# Shaping a nanobody against a helical face of a STAS domain

A glutamate projects from a helix of the STAS domain-containing protein of *Terriglobus albidus*, placing a negative charge beside a patch of leucine, isoleucine and methionine. The binder considered here, a 119-residue nanobody, is modelled against this mixed surface.

The target sequence is: MTPMSIRKRAVNILQLPGQISSSSHAEILRRLKLAVQSGHPRFVLDCSRIEVMGAEEIQFILSCLEEAMKHNGDVRLAAVTPEARAVLQNAGISRLFEIYGSTESAIHSYQVRPASMAPLYSETAETQPDSEYAA

The starting nanobody is: QVQLVESGGGLVQPGGSLRLSCAASGFKLFGSFMYWVRQAPGKGPEWLSHMFFFWLFSKYTDSVKGRFTISRDNAKNTLYLQMNSLKPDDTAVYYCVAIDIFRGVDSYWGQGTQVTVSS

Backbone model:
């Protein structure tokens, strides 16, 4: 008996640069968008290089989550420093993500909890473009 | 000159409904990340729901899921919170918050609107 291919169930790991520039934002998001087309994407963002969580980094991780959720996927954060974690908490967005101490733990989490257990995410929201976005 | 102005609060009996409004000026709601937060007496802030940048989907905390609905009207540049089946535990000051408008790390808060649920 030959096992079926399971390539669509892989966890996608993206190691973020220490700072998100406009060029790195566009390139990494483009790679994410290509991967989400395969349905139910599973992402881990490795934040180990981010020492200062600023505006570009926040917008980037939220954009990644928005893109993944369009396809019933998720984004989980790994290796977020205490300082960066505090910034996410103060911005009121840390609750949107499962956050793990290591990339390995974040990857494993998809085996244990395929759907997000983030405090502000308990069911699939209605997904459709805003009318202004579609126009 | 970003401004958020909440309205629609008031006194309501248990089981009642209210609709909160958050009128925004100085930026467009479309493409902004928004949420509602409430603060009850003697408690810390409770983040209730989120509205994402470009798609009509939202997340809710379990305490309000099924009872509260976040929405927006881009033509009126206004965010809404429809609150149904209100309980005394929903008594709080309700704030709308916007982030990542220009600088990302700054959050912009309204002045808040009081909701009181009692017999």
């Amino acid at each position: 008996m030959t096992p079926m291919s399971i390539r669509k169930r892989a966890v996608n790991i993206l190691q973020l640069p220490g700072q998100i520039s406009s060029s790195s934002h566009a390139e990494i998001l483009r790679r994410l968008k290509l991967a989400v087309q395969s349905g139910h994407p599973r992402f881990v963002l490795d934040c180990s290089r981010i020492e200062v969580m600023g505006a570009e980094e926040i917008q980037f991780i939220l954009s990644c989550l928005e893109e993944a959720m369009k396809h019933n996927g998720d984004v989980r954060l790994a290796a977020v420093t205490p300082e960066a974690r505090a910034v996410l908490q103060n911005a009121g967005i840390s609750r949107l993500f499962e956050i793990y101490g290591s990339t390995e733990s974040a990857i494993h989490s998809y085996q244990v909890r395929p759907a997000s257990m983030a405090p502000l995410y308990s069911e699939t929201a209605e997904t459709q473009p805003d009318s202004e976005y579609a126009a | 000159q970003v401004q958020l102005v909440e309205s629609g609060g008031g006194l309501v009996q248990p089981g009642g409904s209210l609709r909160l409004s958050c009128a925004a000026s100085g930026f467009k709601l479309f493409g902004s990340f928004m949420y509602w937060v409430r603060q009850a007496p003697g408690k810390g802030p409770e983040w209730l729901s989120h509205m994402f940048f470009f798609w009509l989907f939202s997340k809710y905390t379990d305490s309000v899921k099924g009872r509260f609905t976040i929405s927006r009207d881009n033509a009126k540049n206004t965010l809404y919170l429809q609150m149904n089946s209100l309980k005394p535990d929903d008594t709080a000051v309700y704030y709308c918050v916007a982030i990542d408008i220009f600088r990302g790390v700054d959050s912009y808060w309204g002045q808040g609107t009081q909701v009181t649920v009692s017999s």

Every verdict on binding below comes from evaluating predicted structures, so neither structures nor outcomes are measured. Residues are numbered sequentially along each chain, not by an antibody scheme. Each mutant is made from, and compared with, the best design so far, called the reference.

In the starting model, the backbone of CDR2 residues F53, F54 and W55 hydrogen-bonds to the glutamate, target E66. The binder's F33 and F52 cover the neighbouring nonpolar patch, while its Y35 and H50 bond to the target backbone at A91 and G92, respectively.

## The aliphatic side chains of CDR2 and CDR3

The mutant combining F57V, I99L and V105I ranks higher than the starting design. In CDR2, valine 57 keeps the phenylalanine's contact with target M69 but gives up E66, A125 and T127. In CDR3, isoleucine 105 settles against target G54, A55 and I58, where valine only grazed the surface, and residue 99 remains in marginal contact. Binder K59 also gains a hydrogen bond to the backbone of target L96. Fuller nonpolar packing at 105 is a plausible contributor, though no mutation is isolated. All three are carried into the new reference.

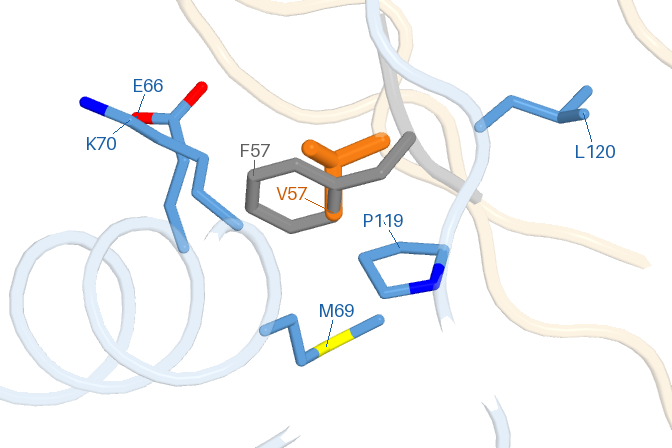
F57V is shown near target E66, M69 and K70, with the old side chain gray, the new one orange and target residues blue. The close-ups each come from a single predicted structure, whose polar contacts are dashed; the description keeps to bonds found in a majority of the models.

## The aromatic face of CDR1 and CDR2

Together, Y35F, F53W and I105T are predicted to weaken binding greatly. Y35F removes the hydroxyl that bonds to target A91, F53W enlarges the ring lying on target L62 and E66, and I105T brings a polar group to the contact with target I58. The mutant cannot be placed reliably on the target, so any of these could be responsible.

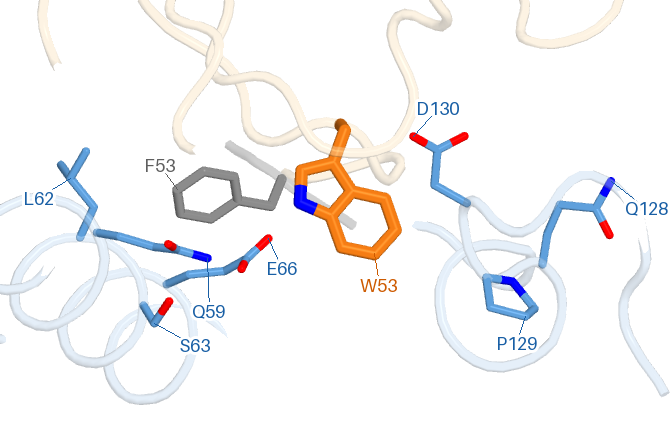
F53W is shown with target Q59, L62, S63 and E66.

The pair F33L and W55Q also ranks far lower. In the reference, binder F33 covers target L62, I93 and L96, and binder W55 lies along target E66 and K70. Both replacements remove a broad aromatic surface, but without a dependable model of the complex their separate costs are unknown.

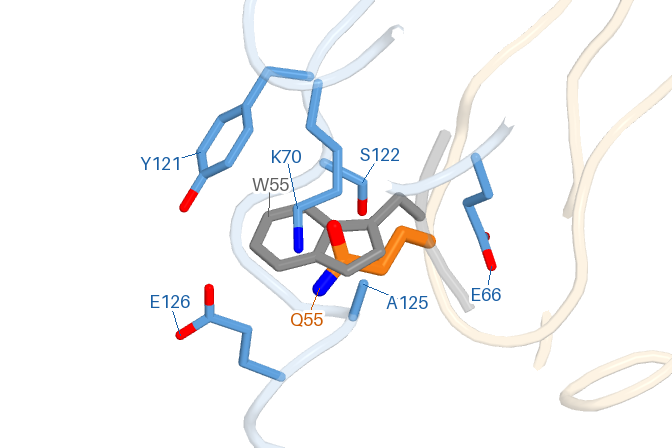
W55Q appears beside target E66, K70, A125 and E126.

Combining Y35V, H50I and F53K is expected to hurt badly. Valine and isoleucine cannot make the side-chain hydrogen bonds that tyrosine and histidine offer to target A91 and G92, and lysine puts a charge where a ring met target L62. Although target E66 is nearby, no credible arrangement emerges to support a compensating salt bridge.

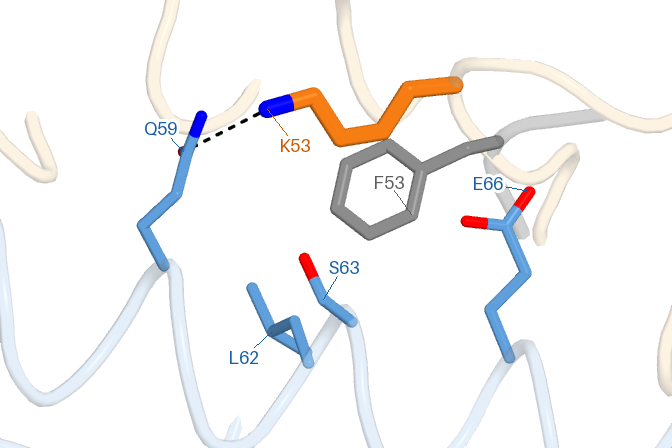
F53K is drawn with target Q59, L62, S63 and E66.

F53L with G104L is predicted to be very harmful. Leucine keeps position 53 nonpolar but lacks the flat face that rests on target L62 and E66. In CDR3, the other leucine adds bulk where glycine just brushes target A55. Lost packing and a crowded loop are both possible, and the binding geometry is too uncertain to distinguish them.

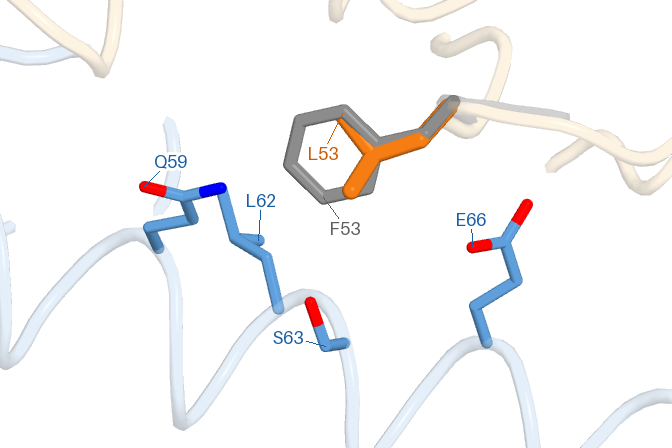
F53L is shown alongside target Q59, L62, S63 and E66.

The mutant carrying F30S, W55E and V57L ranks far below the reference. In CDR1, serine 30 loses the phenylalanine's contacts with target Q128 and D130. Glutamate 55 forms a salt bridge with target K70 but no longer makes the backbone hydrogen bond to E66, while leucine 57 reaches target E66 as well as M69. The nanobody shifts, and its F53 disengages from target E66. Repulsion between the new carboxylate and the target glutamate may outweigh the salt bridge, although the accompanying mutations could also contribute.

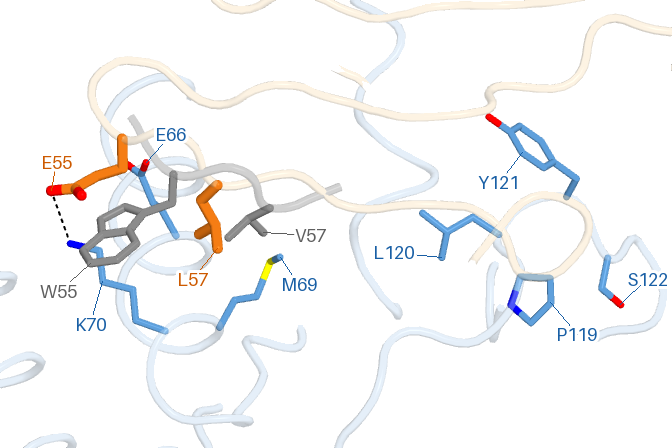
W55E and V57L are shown with target E66, M69 and K70.

W55S alone is predicted to be harmless, ranking about level with the reference. Serine retains the backbone hydrogen bond to target E66, adds one from its hydroxyl and still touches target K70. The nanobody moves, bringing its V57 against target K70 and again separating its F53 from target E66. These gains and losses seem to balance, which suggests that position 55 does not need a large ring. The mutation is not carried forward.

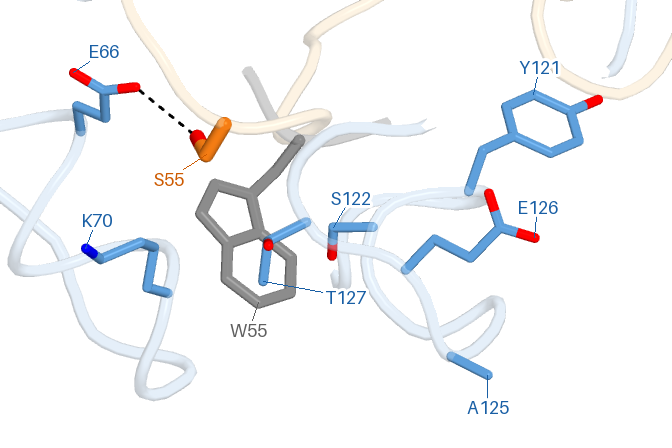
W55S is drawn near target E66, K70, A125 and E126.

The single mutation G31N is expected to hurt severely. This CDR1 glycine has no stable contact with the target, and the mutant has no trustworthy placement, so contacts do not explain the result. The loop may need glycine's small size or unusual backbone freedom.

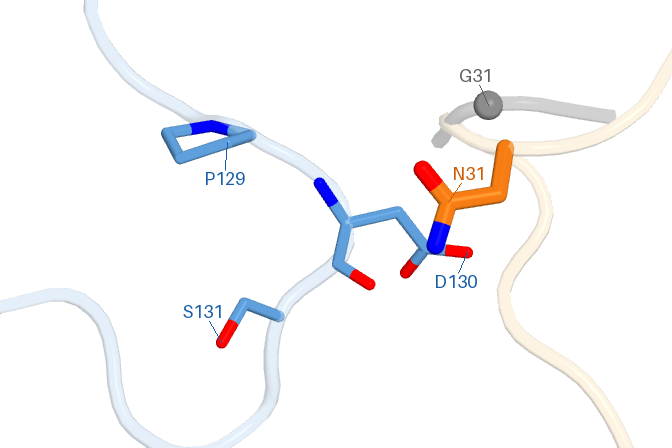
G31N appears with target P129, D130 and S131.

F53R is predicted to weaken binding sharply. Arginine could in principle pair with target E66, but it replaces a ring that also covers target L62, and the complex is no longer modelled with confidence. Since this mutation stands alone, it suggests that nonpolar packing suits position 53 better than a complementary charge.

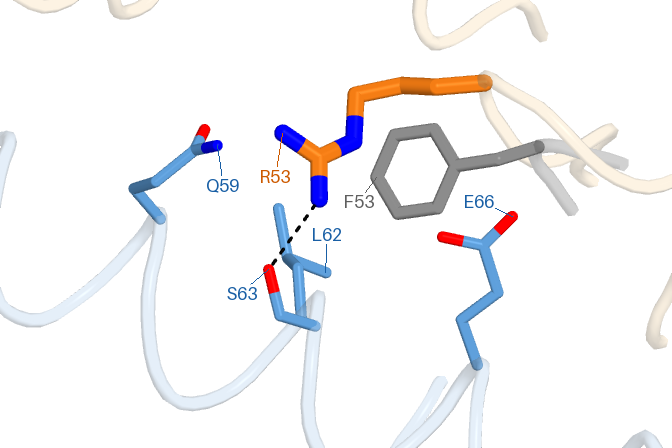
F53R is shown beside target Q59, L62, S63 and E66.

## The helical patch and its margins

In CDR3, I101D with G104Y ranks much lower. Aspartate replaces the isoleucine resting on target Q59, and tyrosine puts a large ring at the glycine near target A55. Burying a charge and crowding a loop are both potentially costly, but no reliable geometry is available to show either.

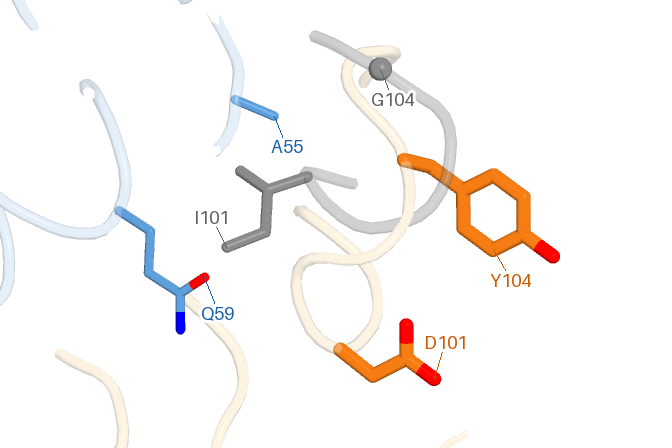
I101D and G104Y are drawn with target A55 and Q59.

The combination of Y35D, H50Y and F52R is predicted to be strongly harmful. It alters the side chains that bond to target A91 and G92, and substitutes a charged group for the ring lying among target L65, E66, M69 and L96. The nanobody finds no convincing position, plausibly because polar and nonpolar contacts are disturbed at once.

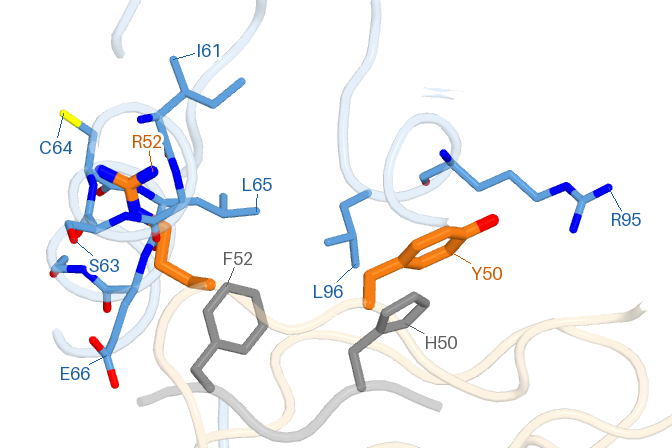
F52R and H50Y are shown among target L62, L65, E66, R95 and L96.

F30S, F53P and L56G together are expected to hurt greatly. Serine removes the ring that meets target Q128 and D130, and glycine replaces a CDR2 leucine that only skims target Y121. Proline has neither an aromatic face for target L62 nor a backbone NH to donate to E66. That makes it a reasonable suspect, but the mutant's placement is unresolved and the mutations are not separated.

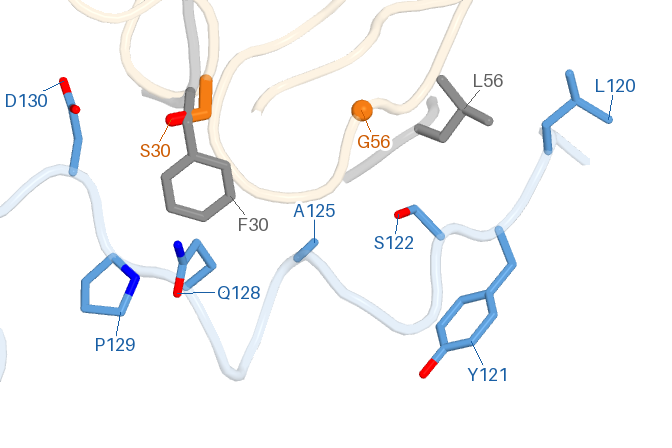
L56G and F30S appear with target Y121, Q128, P129 and D130.

On its own, F52Y ranks far lower than the reference. The phenylalanine fits among target L65, E66, M69 and L96, and one added hydroxyl leaves the complex poorly defined. The likely inference is that this pocket lacks either room or a hydrogen-bond partner for a polar tip.

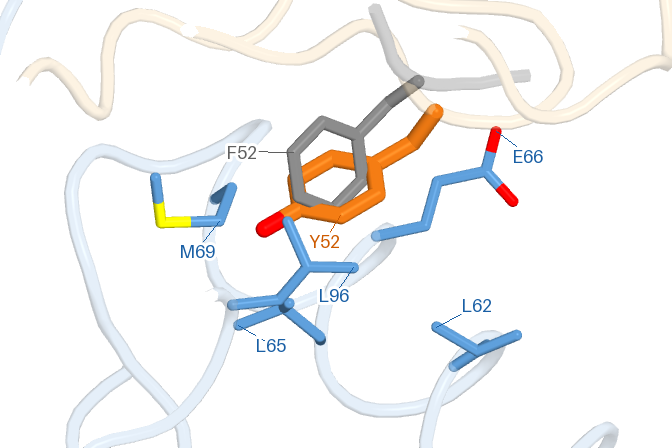
F52Y is shown with target L62, L65, E66, M69 and L96.

The mutant with F54N, V57M and I105V is predicted to weaken binding substantially. Binder F54 bonds to target E66 through its backbone, which asparagine could also do, and methionine lengthens the side chain on target M69. Valine 105 restores the starting residue, which made only slight contact with target A55 and I58. No secure placement results, and the reference contacts do not readily explain so large a loss.

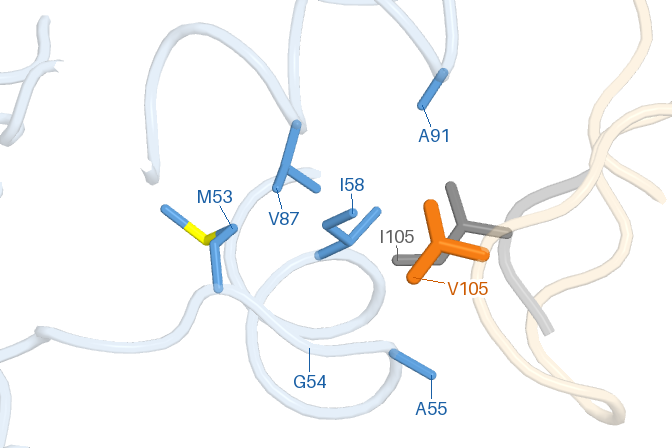
I105V is drawn near target G54, A55 and I58.

F33I alone is predicted to be highly harmful. The CDR1 ring spans target L62, I93 and L96, whereas the isoleucine mutant yields no dependable complex. Hydrophobicity is apparently insufficient here, and the reach or flatness of phenylalanine may matter. This reading also fits the earlier mutant containing F33L.

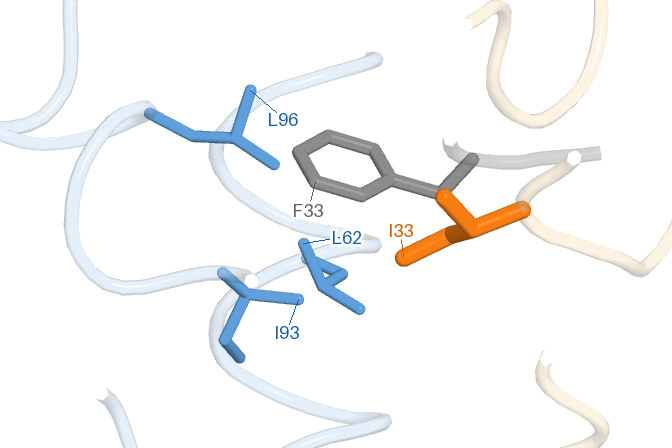
F33I is shown against target L62, I93 and L96.

## CDR3 and the flanks of CDR1 and CDR2

S107Q is predicted to strengthen binding. The CDR3 serine has no lasting contact with the target, but glutamine hydrogen-bonds to the backbone of target N90 and A91, presumably because its longer side chain spans the gap. The nanobody also shifts, bringing its V57 onto target K70 and its I101 onto target I58. This mutant becomes the reference.

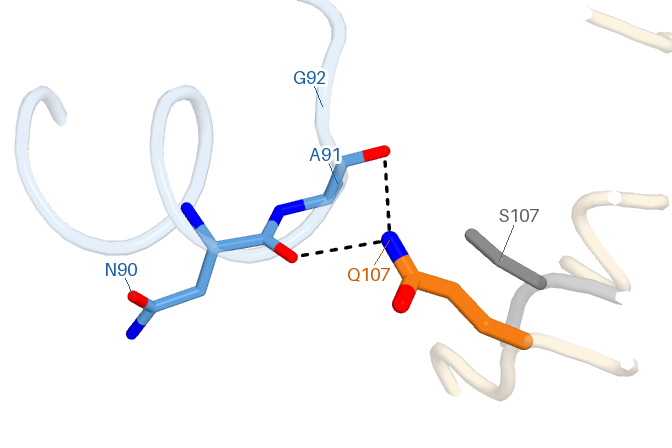
S107Q appears beside target N90, A91 and G92.

S58T with I101L is expected to help. Threonine 58 in CDR2, like the serine before it, scarcely reaches target M69, and leucine 101 meets target A55, I58 and Q59 just as isoleucine did. Elsewhere, binder F53 gains contact with target Q59, while binder F33 loses target L96. Leucine may fit the helix more comfortably, but the contacts give no clear explanation. Both mutations pass into the reference.

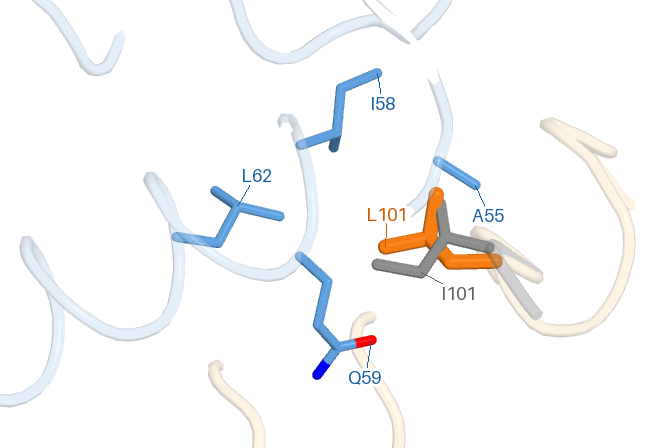
I101L is shown with target A55, I58, Q59 and L62.

S32L together with L56G ranks far lower. Position 32 in CDR1 makes no consistent target contact before or after, and position 56 merely trades a glancing contact with target E126 for others with Y121, S122 and T124. The nanobody shifts, however. Its F33 regains target L96, but its F53 loses the backbone hydrogen bond to target E66, and its K59 loses a salt bridge with target D74. The mutations may therefore act indirectly through loop shape, and neither is kept.

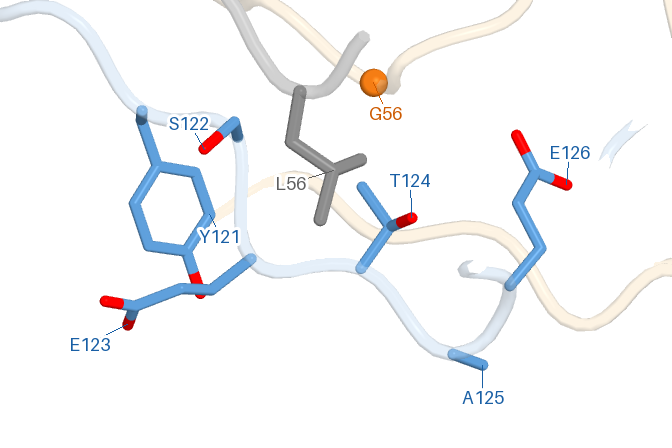
L56G is drawn near target Y121, S122, T124 and E126.

## The interface as a whole

The best design is the reference established by S58T and I101L. It carries F57V, S58T, I99L, I101L, V105I and S107Q, ranks far higher than the starting nanobody, and has a confidently predicted interface.

Its sequence is: QVQLVESGGGLVQPGGSLRLSCAASGFKLFGSFMYWVRQAPGKGPEWLSHMFFFWLVTKYTDSVKGRFTISRDNAKNTLYLQMNSLKPDDTAVYYCVALDLFRGIDQYWGQGTQVTVSS

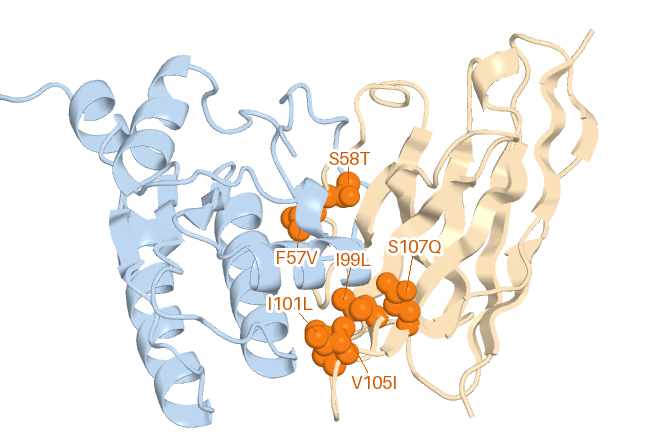
The final complex is shown with the target pale blue, the binder pale orange and the side chains that differ from the start as orange spheres.

The predictions favor a binder with an aromatic centre, in which F33, F52 and F53 cover the target patch formed by L62, L65, M69, I93 and L96. Polar contacts surround this centre. The backbone of binder residues 53 to 55 engages target E66, while the binder's Y35, H50 and Q107 bond to the target backbone from N90 to G92. Binder K59 pairs with target D74. Aliphatic side chains complete the surface, with binder V57 on target M69, binder L99 on target A91, and binder L101 and I105 around target A55 and I58. Position 55 accepts either tryptophan or a small hydrogen-bonding serine.

The clearest things to avoid in the binder, each predicted to be harmful by itself, are isoleucine at 33, a ring hydroxyl at 52, arginine at 53 and asparagine in place of G31. With less certainty, because they occur only in combinations, the predictions also disfavor acidic residues at 55 or 101, bulk at 104, glycine at 56 and replacement of Y35 or H50. They favor keeping the central phenylalanines and the hydrogen bonds to the target glutamate, while refining nonpolar fit and reaching exposed target backbone at the edges.